Interviewer: The target is a PqqD family protein from Bacillaceae, or possibly one domain of it: MFNKKKERNLLELVPLLANHVELQMKDGGKGVLIVQRANWAERFSIRFLKQPSFRTIQMDEYGTYALSQMKNDATVADLANAMSAHFGEDAEPVLPRLTKFIQILESQEWLVWKDE

The starting design is a 63-residue minibinder: DYTYLRVILFDKNNNIVKQYDRIWFWDKNGEQVGRYETEKITLEEIEKIAKEKGLRLEIPVKF

A model of the two together, with the target as the first chain:
């Protein structure tokens, strides 16, 4: 859990989707993350156990918009401002929701930090 | 308001067999007022269970 000092440091970082992750836009402003299976055990599962070559992660419209804005070298602070500007009150409380959303994606290695 | 990561396992008739939740609850001031987690389990472990039992899985994330 981040304290206020760590949250301010987080605000200056630039999040990026990991190289094996792609956002696909779907209807209604919702998207899907396509996460490629990369290691030999996952490739074995694809070949011999007939699993798909990728995972799909269903995103809501808020998460989808946040992800769509990352390609502009946006800091977490920039993304929070973009969320507020686009959704208004519907995205509140913006910063804790955005921070947790990013932490979820980072914990799964779907998101990385620029220059880390 | 709440943020979550879910993994939902379905049978061949699209009935929910099992659901794994990680949910964070927020108040109007942005403070976390609760947290819920079904059990400590990784996505990889859930996928293994799904494969062994022949279940389909979905992974919704809510901002």
């Amino acid at each position: 859990m981040f304290n206020k000092k760590k949250e301010r440091n987080l605000l200056e970082l630039v999040p990026l989707l990991a190289n094996h992750v792609e956002l696909q836009m779907k209807d209604g402003g919702k998207g899907v993350l396509i996460v490629q299976r990369a290691n030999w055990a996952e490739r074995f599962s694809i070949r011999f156990l007939k699993q798909p070559s990728f995972r799909t992660i269903q995103m809501d419209e808020y998460g989808t918009y946040a992800l769509s804005q990352m390609k502009n070298d946006a800091t977490v602070a920039d993304l929070a401002n973009a969320m507020s500007a686009h959704f208004g009150e519907d995205a509140e409380p913006v910063l804790p929701r955005l921070t947790k959303f990013i932490q979820i994606l980072e914990s799964q290695e779907w998101l990385v930090w620029k220059d880390e | 308001d709440y943020t979550y990561l879910r993994v939902i396992l379905f049978d061949k008739n699209n009935n929910i067999v099992k659901q794994y939740d990680r949910i964070w609850f927020w108040d109007k001031n942005g403070e976390q007022v609760g947290r819920y987690e079904t059990e400590k389990i990784t996505l990889e472990e859930i996928e293994k269970i799904a494969k062994e039992k022949g279940l389909r899985l979905e992974i919704p994330v809510k901002f």

Where do they meet?

Designer: The binder's fourth strand pairs with the target strand around Q58, while its first two strands cover the target helix bearing R97, K100 and I104. All structures and binding effects here are computed predictions, not laboratory measurements.

Interviewer: What does T3D do in the binder's first strand, where threonine rests against target K100?

Designer: Predicted affinity decreases sharply. Aspartate touches K100 and I104, but the binder shifts, pulling its L5 and W24 off I104. A charge seems to disturb this nonpolar packing.

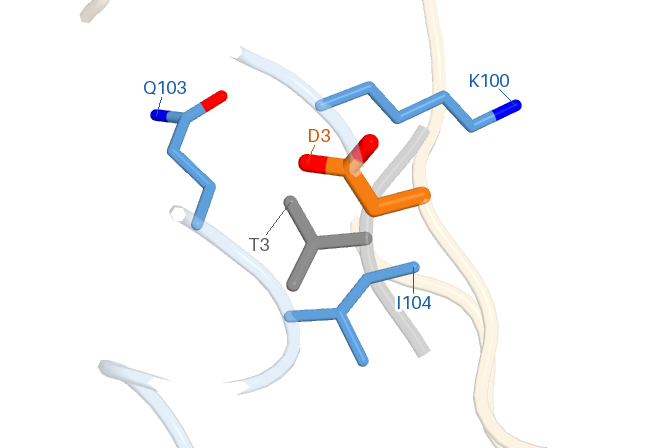
T3D near target K100, Q103 and I104, with the old binder overlaid on the new pose; old side chains are gray, new ones orange and target residues blue. In every panel, a dashed line is a polar contact in that particular model; some don't hold up in repeat predictions, and the text doesn't count them.

Interviewer: And W26L, in the second strand? Tryptophan covers target P93, P96, R97 and K100.

Designer: The predicted effect is neutral. Leucine keeps only K100, but new contacts may compensate: binder L5 reaches target Q108, and binder Q32 hydrogen-bonds to K100.

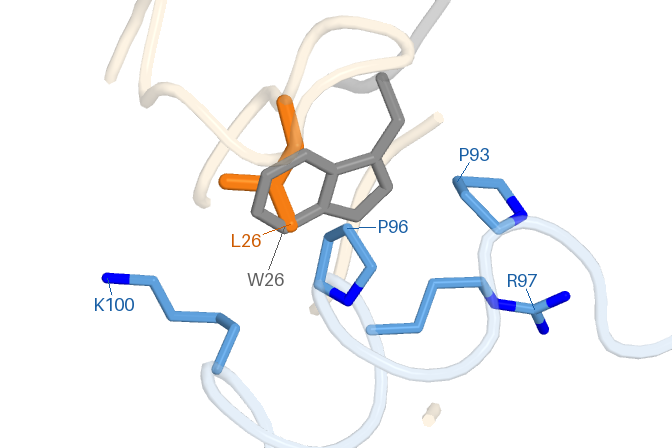
W26L with target P93, P96, R97 and K100.

Interviewer: The binder's last residue nestles among target Y62, G63, M83, R97, L98 and F101, with backbone hydrogen bonds to D60 and R97. What about F63D?

Designer: The predicted effect is strongly negative, and no reliable pose emerges. Burying a carboxylate in that largely hydrophobic pocket is probably costly.

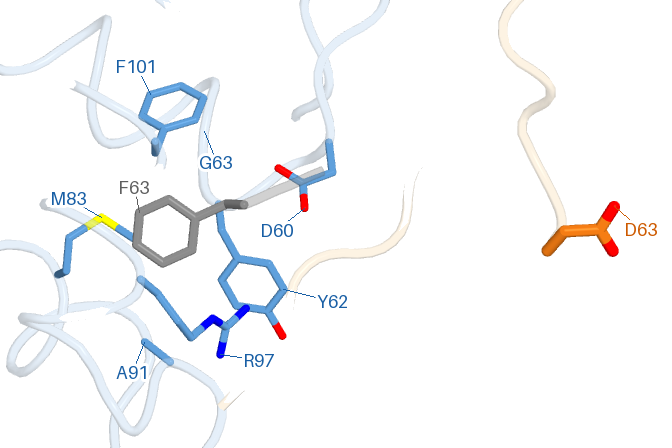
F63D overlaid on the earlier pose, near target Y62, M83, R97 and F101.

Interviewer: What of I59E, in the fourth strand? Isoleucine lies against target I57, and its backbone bonds to Q58.

Designer: Predicted affinity decreases greatly, leaving the binder's placement uncertain. Glutamate likely makes a poor neighbour for I57, undermining the strand pairing.

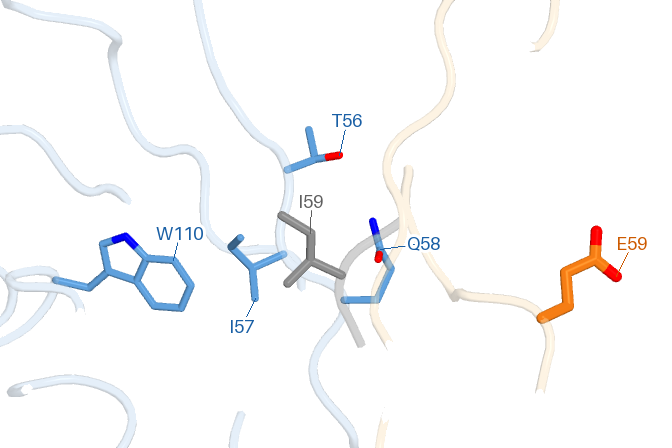
I59E overlaid on the earlier pose, near target I57, Q58 and W110.

Interviewer: Suppose the tryptophan spanning target P93 to K100 becomes asparagine, W26N.

Designer: That has a large negative predicted effect. Asparagine only grazes target Q103, and binder L5 and W24 lose their grip on I104. Since leucine is tolerated, hydrophobic character seems to matter more than the ring.

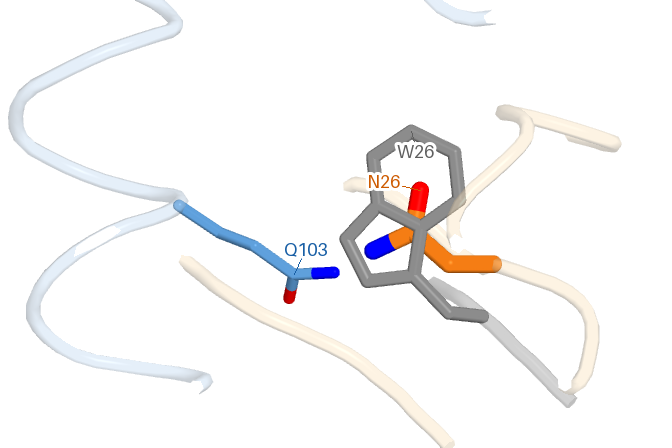
W26N near target Q103, with the old binder overlaid on the new pose.

Interviewer: How does F63I fare, replacing the ring in the target's M83 and F101 pocket?

Designer: Predicted affinity is about level, but the pose is different. Isoleucine sits against target R8, L13 and W113, with backbone pairing to K6. This variant therefore doesn't show that isoleucine suits the original pocket.

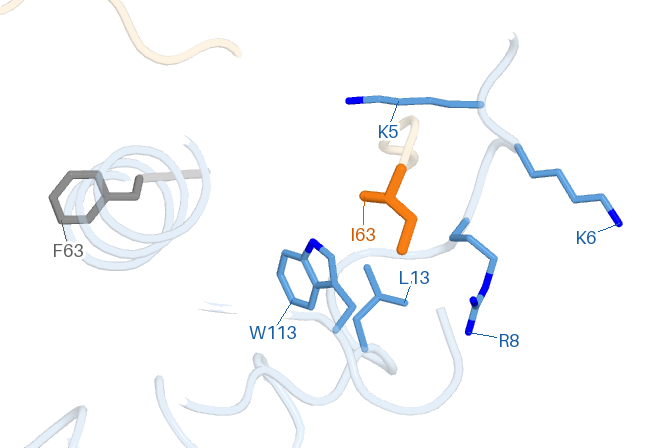
F63I near target K6, R8, L13 and W113, with the old binder overlaid on the new pose.

Interviewer: Binder L5, in the first strand, leans on target I104. What happens with L5S?

Designer: A steep decrease in predicted affinity. Serine makes no lasting target contact, presumably being too short and polar to cover I104.

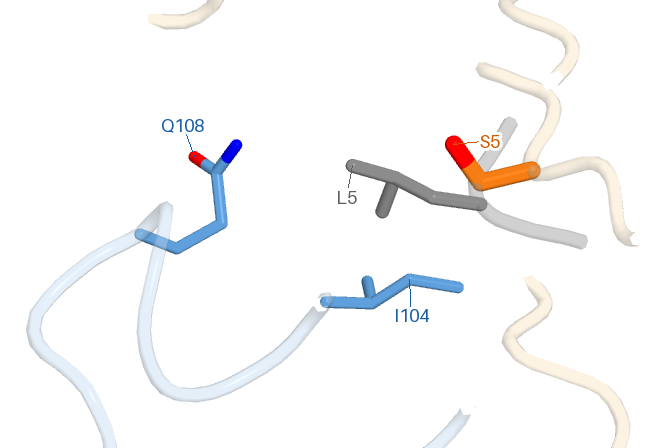
L5S with target I104 and Q108.

Interviewer: K62E reverses a fourth-strand charge that sits near the likewise positive target R97. The result?

Designer: The predicted effect is heavily negative, with no dependable pose. Relieving repulsion from R97 doesn't account for that. Target D60 is also nearby and might repel glutamate.

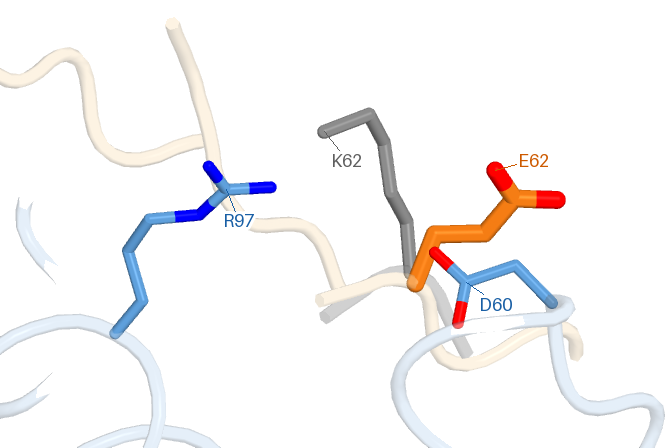
K62E with target D60 and R97.

Interviewer: And Y4W, where the first-strand tyrosine just brushes target I104?

Designer: Predicted affinity decreases substantially. Tryptophan finds no stable target contact, and losing so faint a touch hardly explains the drop.

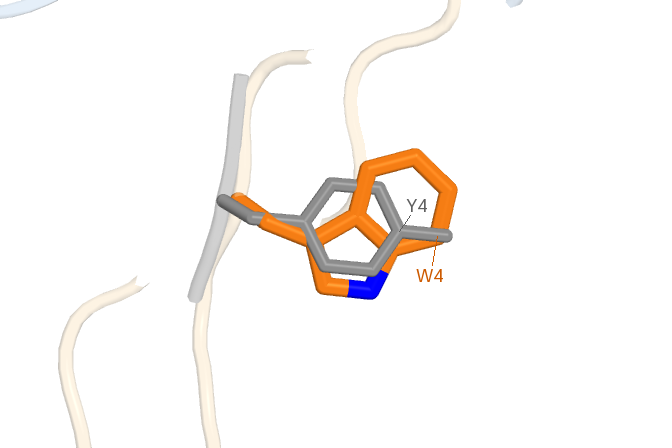
Y4W, with no target residue close enough to draw.

Interviewer: In the binder's helix, E47 forms salt bridges with target R37 and R55 and packs against R55. What does E47D change?

Designer: Predicted affinity holds steady. Aspartate loses the packing but keeps both bridges, suggesting that charge matters more than length.

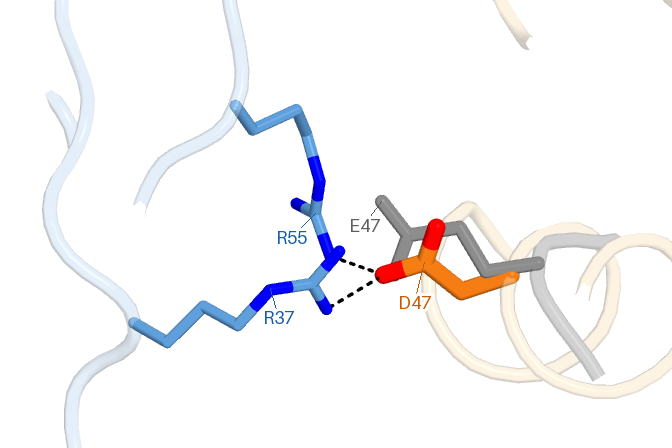
E47D with target R37 and R55.

Interviewer: What about E58R, at a fourth-strand glutamate that scarcely reaches target Q58?

Designer: Its predicted effect is negligible. Arginine lies against Q58, but this peripheral position seems to accept either charge.

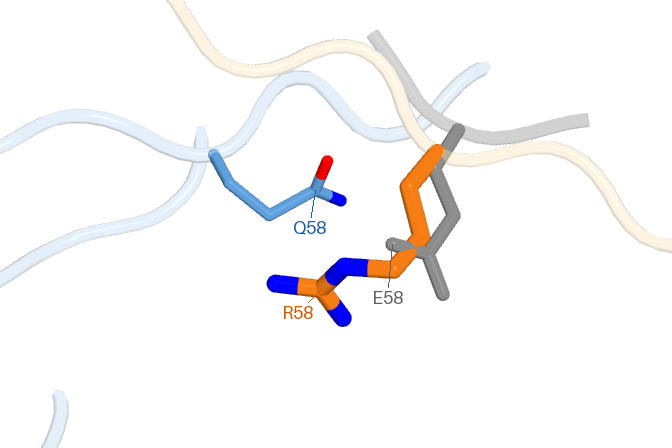
E58R with target Q58.

Interviewer: Take I59A, trimming the side chain that meets target I57.

Designer: The predicted effect is severely negative, and the pose becomes unreliable. Alanine adds no charge, so the strand pairing probably needs nonpolar bulk here too.

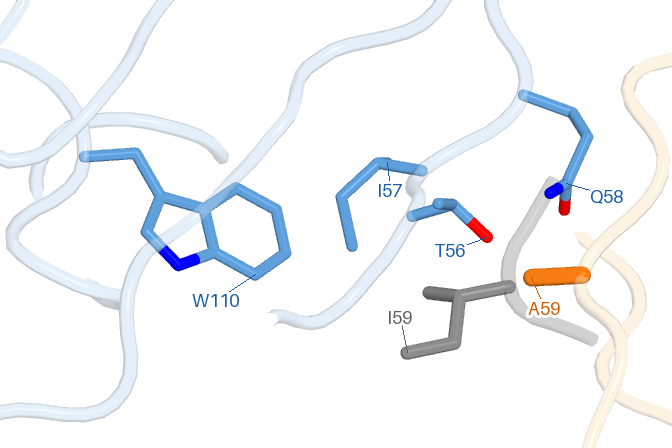
I59A overlaid on the earlier pose, near target I57, Q58 and W110.

Interviewer: What if the threonine against target K100 becomes valine, T3V?

Designer: Predicted affinity is essentially unchanged. Valine touches target R97 and K100, while binder W26 slips off P93. The two side chains share a branched shape, so the hydroxyl appears dispensable.

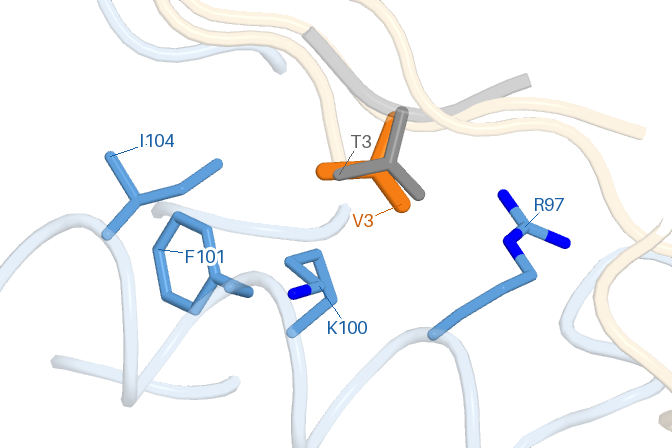
T3V with target R97, K100, F101 and I104.

Interviewer: And I59V, again beside target I57 and Q58?

Designer: The predicted effect is neutral. Valine preserves the I57 packing and the backbone bonds to Q58, apparently supplying enough branched, nonpolar bulk. The starting design remains the running best.

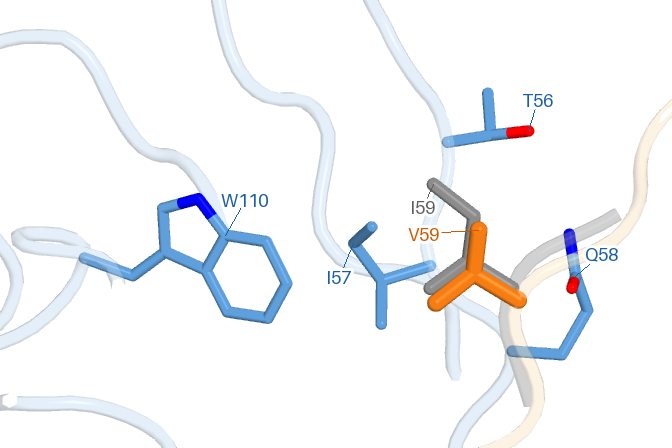
I59V with target T56, I57, Q58 and W110.

Interviewer: The binder's first residue forms a salt bridge with target R97. How does D1N do?

Designer: Predicted affinity increases, making this the running best. Asparagine gives up the bridge, hydrogen-bonds to the backbone of target E92 and rests on P93. Its amide can donate a hydrogen bond, which aspartate's carboxylate cannot, and that plausibly suits this loop.

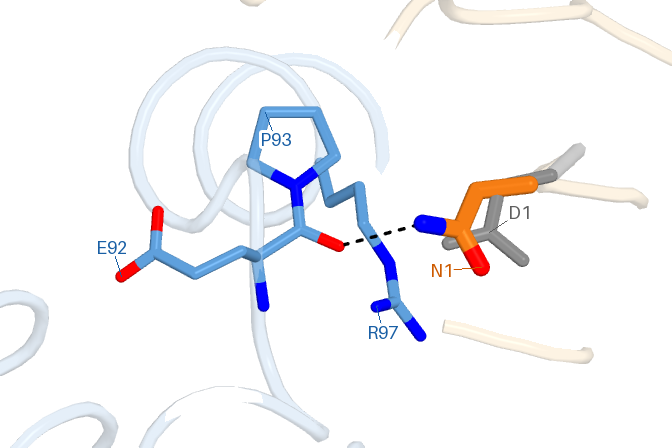
D1N with target E92, P93 and R97.

Interviewer: With D1N carried forward, what does F63K do to the residue filling the target's M83 and F101 pocket?

Designer: Predicted affinity decreases drastically, and no pose is convincing. As with aspartate, the pocket seems to resist a charge.

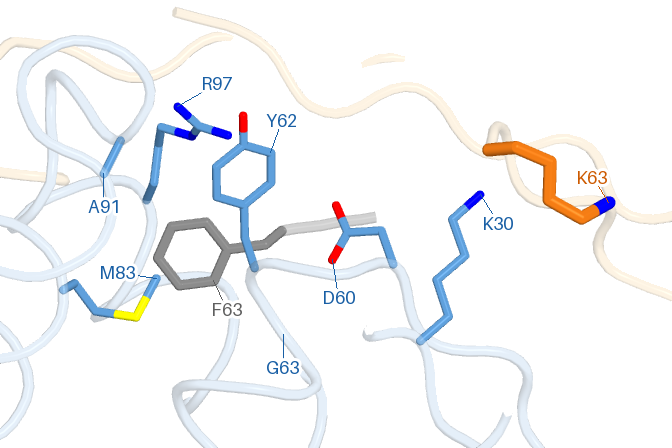
F63K overlaid on the earlier pose, near target D60, Y62, M83 and R97.

Interviewer: Y4F removes the hydroxyl from the tyrosine skimming target I104. What follows?

Designer: No appreciable change in predicted affinity. Phenylalanine skims I104 too. Given the tryptophan variant, ring size may matter here, perhaps for the binder's own fold.

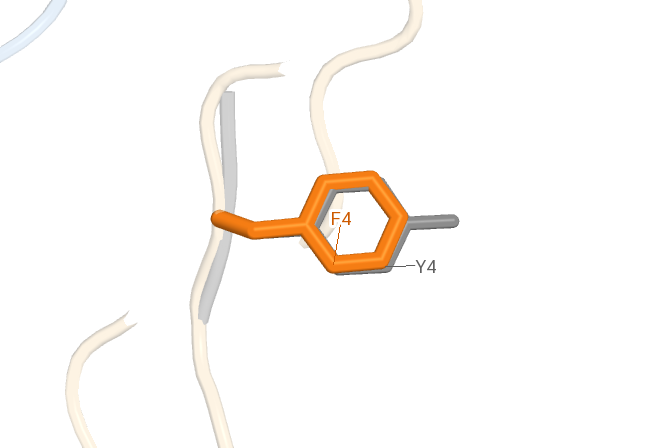
Y4F, with no target residue close enough to draw.

Interviewer: What about T3D now that the binder carries N1? Threonine still rests on target K100.

Designer: The predicted effect is again strongly negative. Aspartate forms a salt bridge with K100, but the pose moves: binder N1 loses E92, L5 loses I104 and W24 loses K100. The bridge apparently cannot repay those losses.

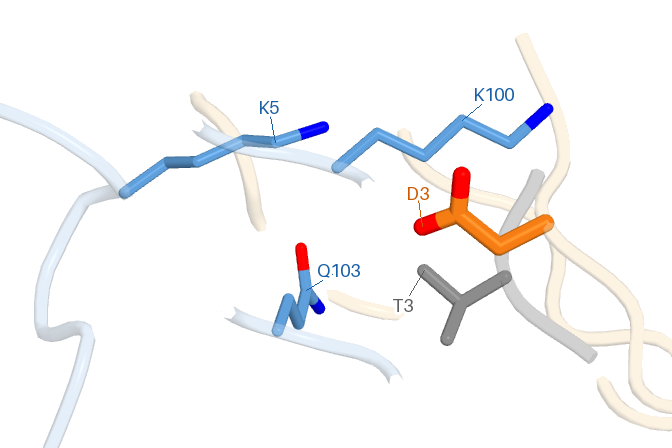
T3D near target K5, K100 and Q103, with the old binder overlaid on the new pose.

Interviewer: And P60Y, where a fourth-strand proline makes only glancing contact with target Q58?

Designer: The predicted effect is positive, so this becomes the running best. Tyrosine packs against Q58. Binder I59 loses one hydrogen bond to Q58 but keeps its backbone pairing. The ring's added surface may help, as may removing proline from a strand; this variant doesn't separate the two.

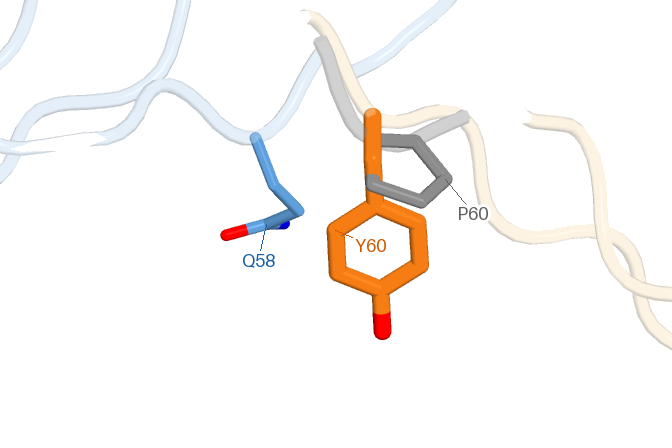
P60Y with target Q58.

Interviewer: Which design is best overall?

Designer: The one carrying D1N and P60Y. Its predicted affinity is far above the start's, and its modelled interface is confident: NYTYLRVILFDKNNNIVKQYDRIWFWDKNGEQVGRYETEKITLEEIEKIAKEKGLRLEIYVKF

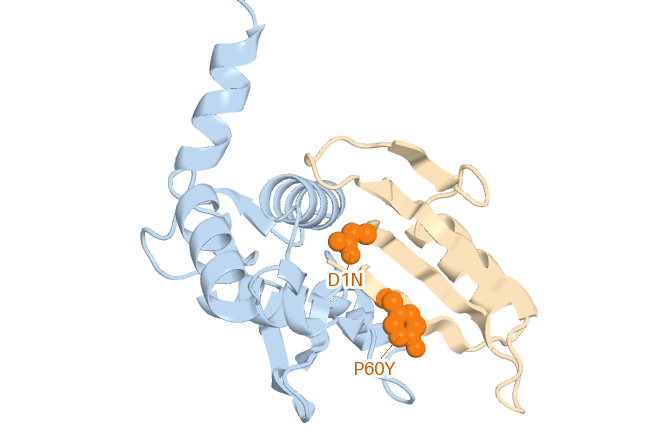
The final complex, with the target pale blue, the binder pale orange and the side chains that differ from the start as orange spheres.

Interviewer: What does this target want from a binder?

Designer: The predictions favor a strand paired with target Q58, with isoleucine or valine at binder position 59, tyrosine at 60, and phenylalanine at 63 for the hydrophobic pocket. Binder V61 also packs against target I57, M59 and F101, though no variant tests it.

Along the target's K100 helix, they favor threonine or valine at binder position 3, leucine at 5 and a sizeable hydrophobic residue at 26, alongside the untested W24. Asparagine at 1 suits the target's E92 loop, and either acidic residue at 47 complements target R37 and R55.

They disfavor a charge at binder position 63, aspartate at 3, glutamate at 59 or 62, tryptophan at 4, alanine at 59, and small polar residues at 5 or 26. In these models, an extra salt bridge is a poor trade for the surrounding hydrophobic packing.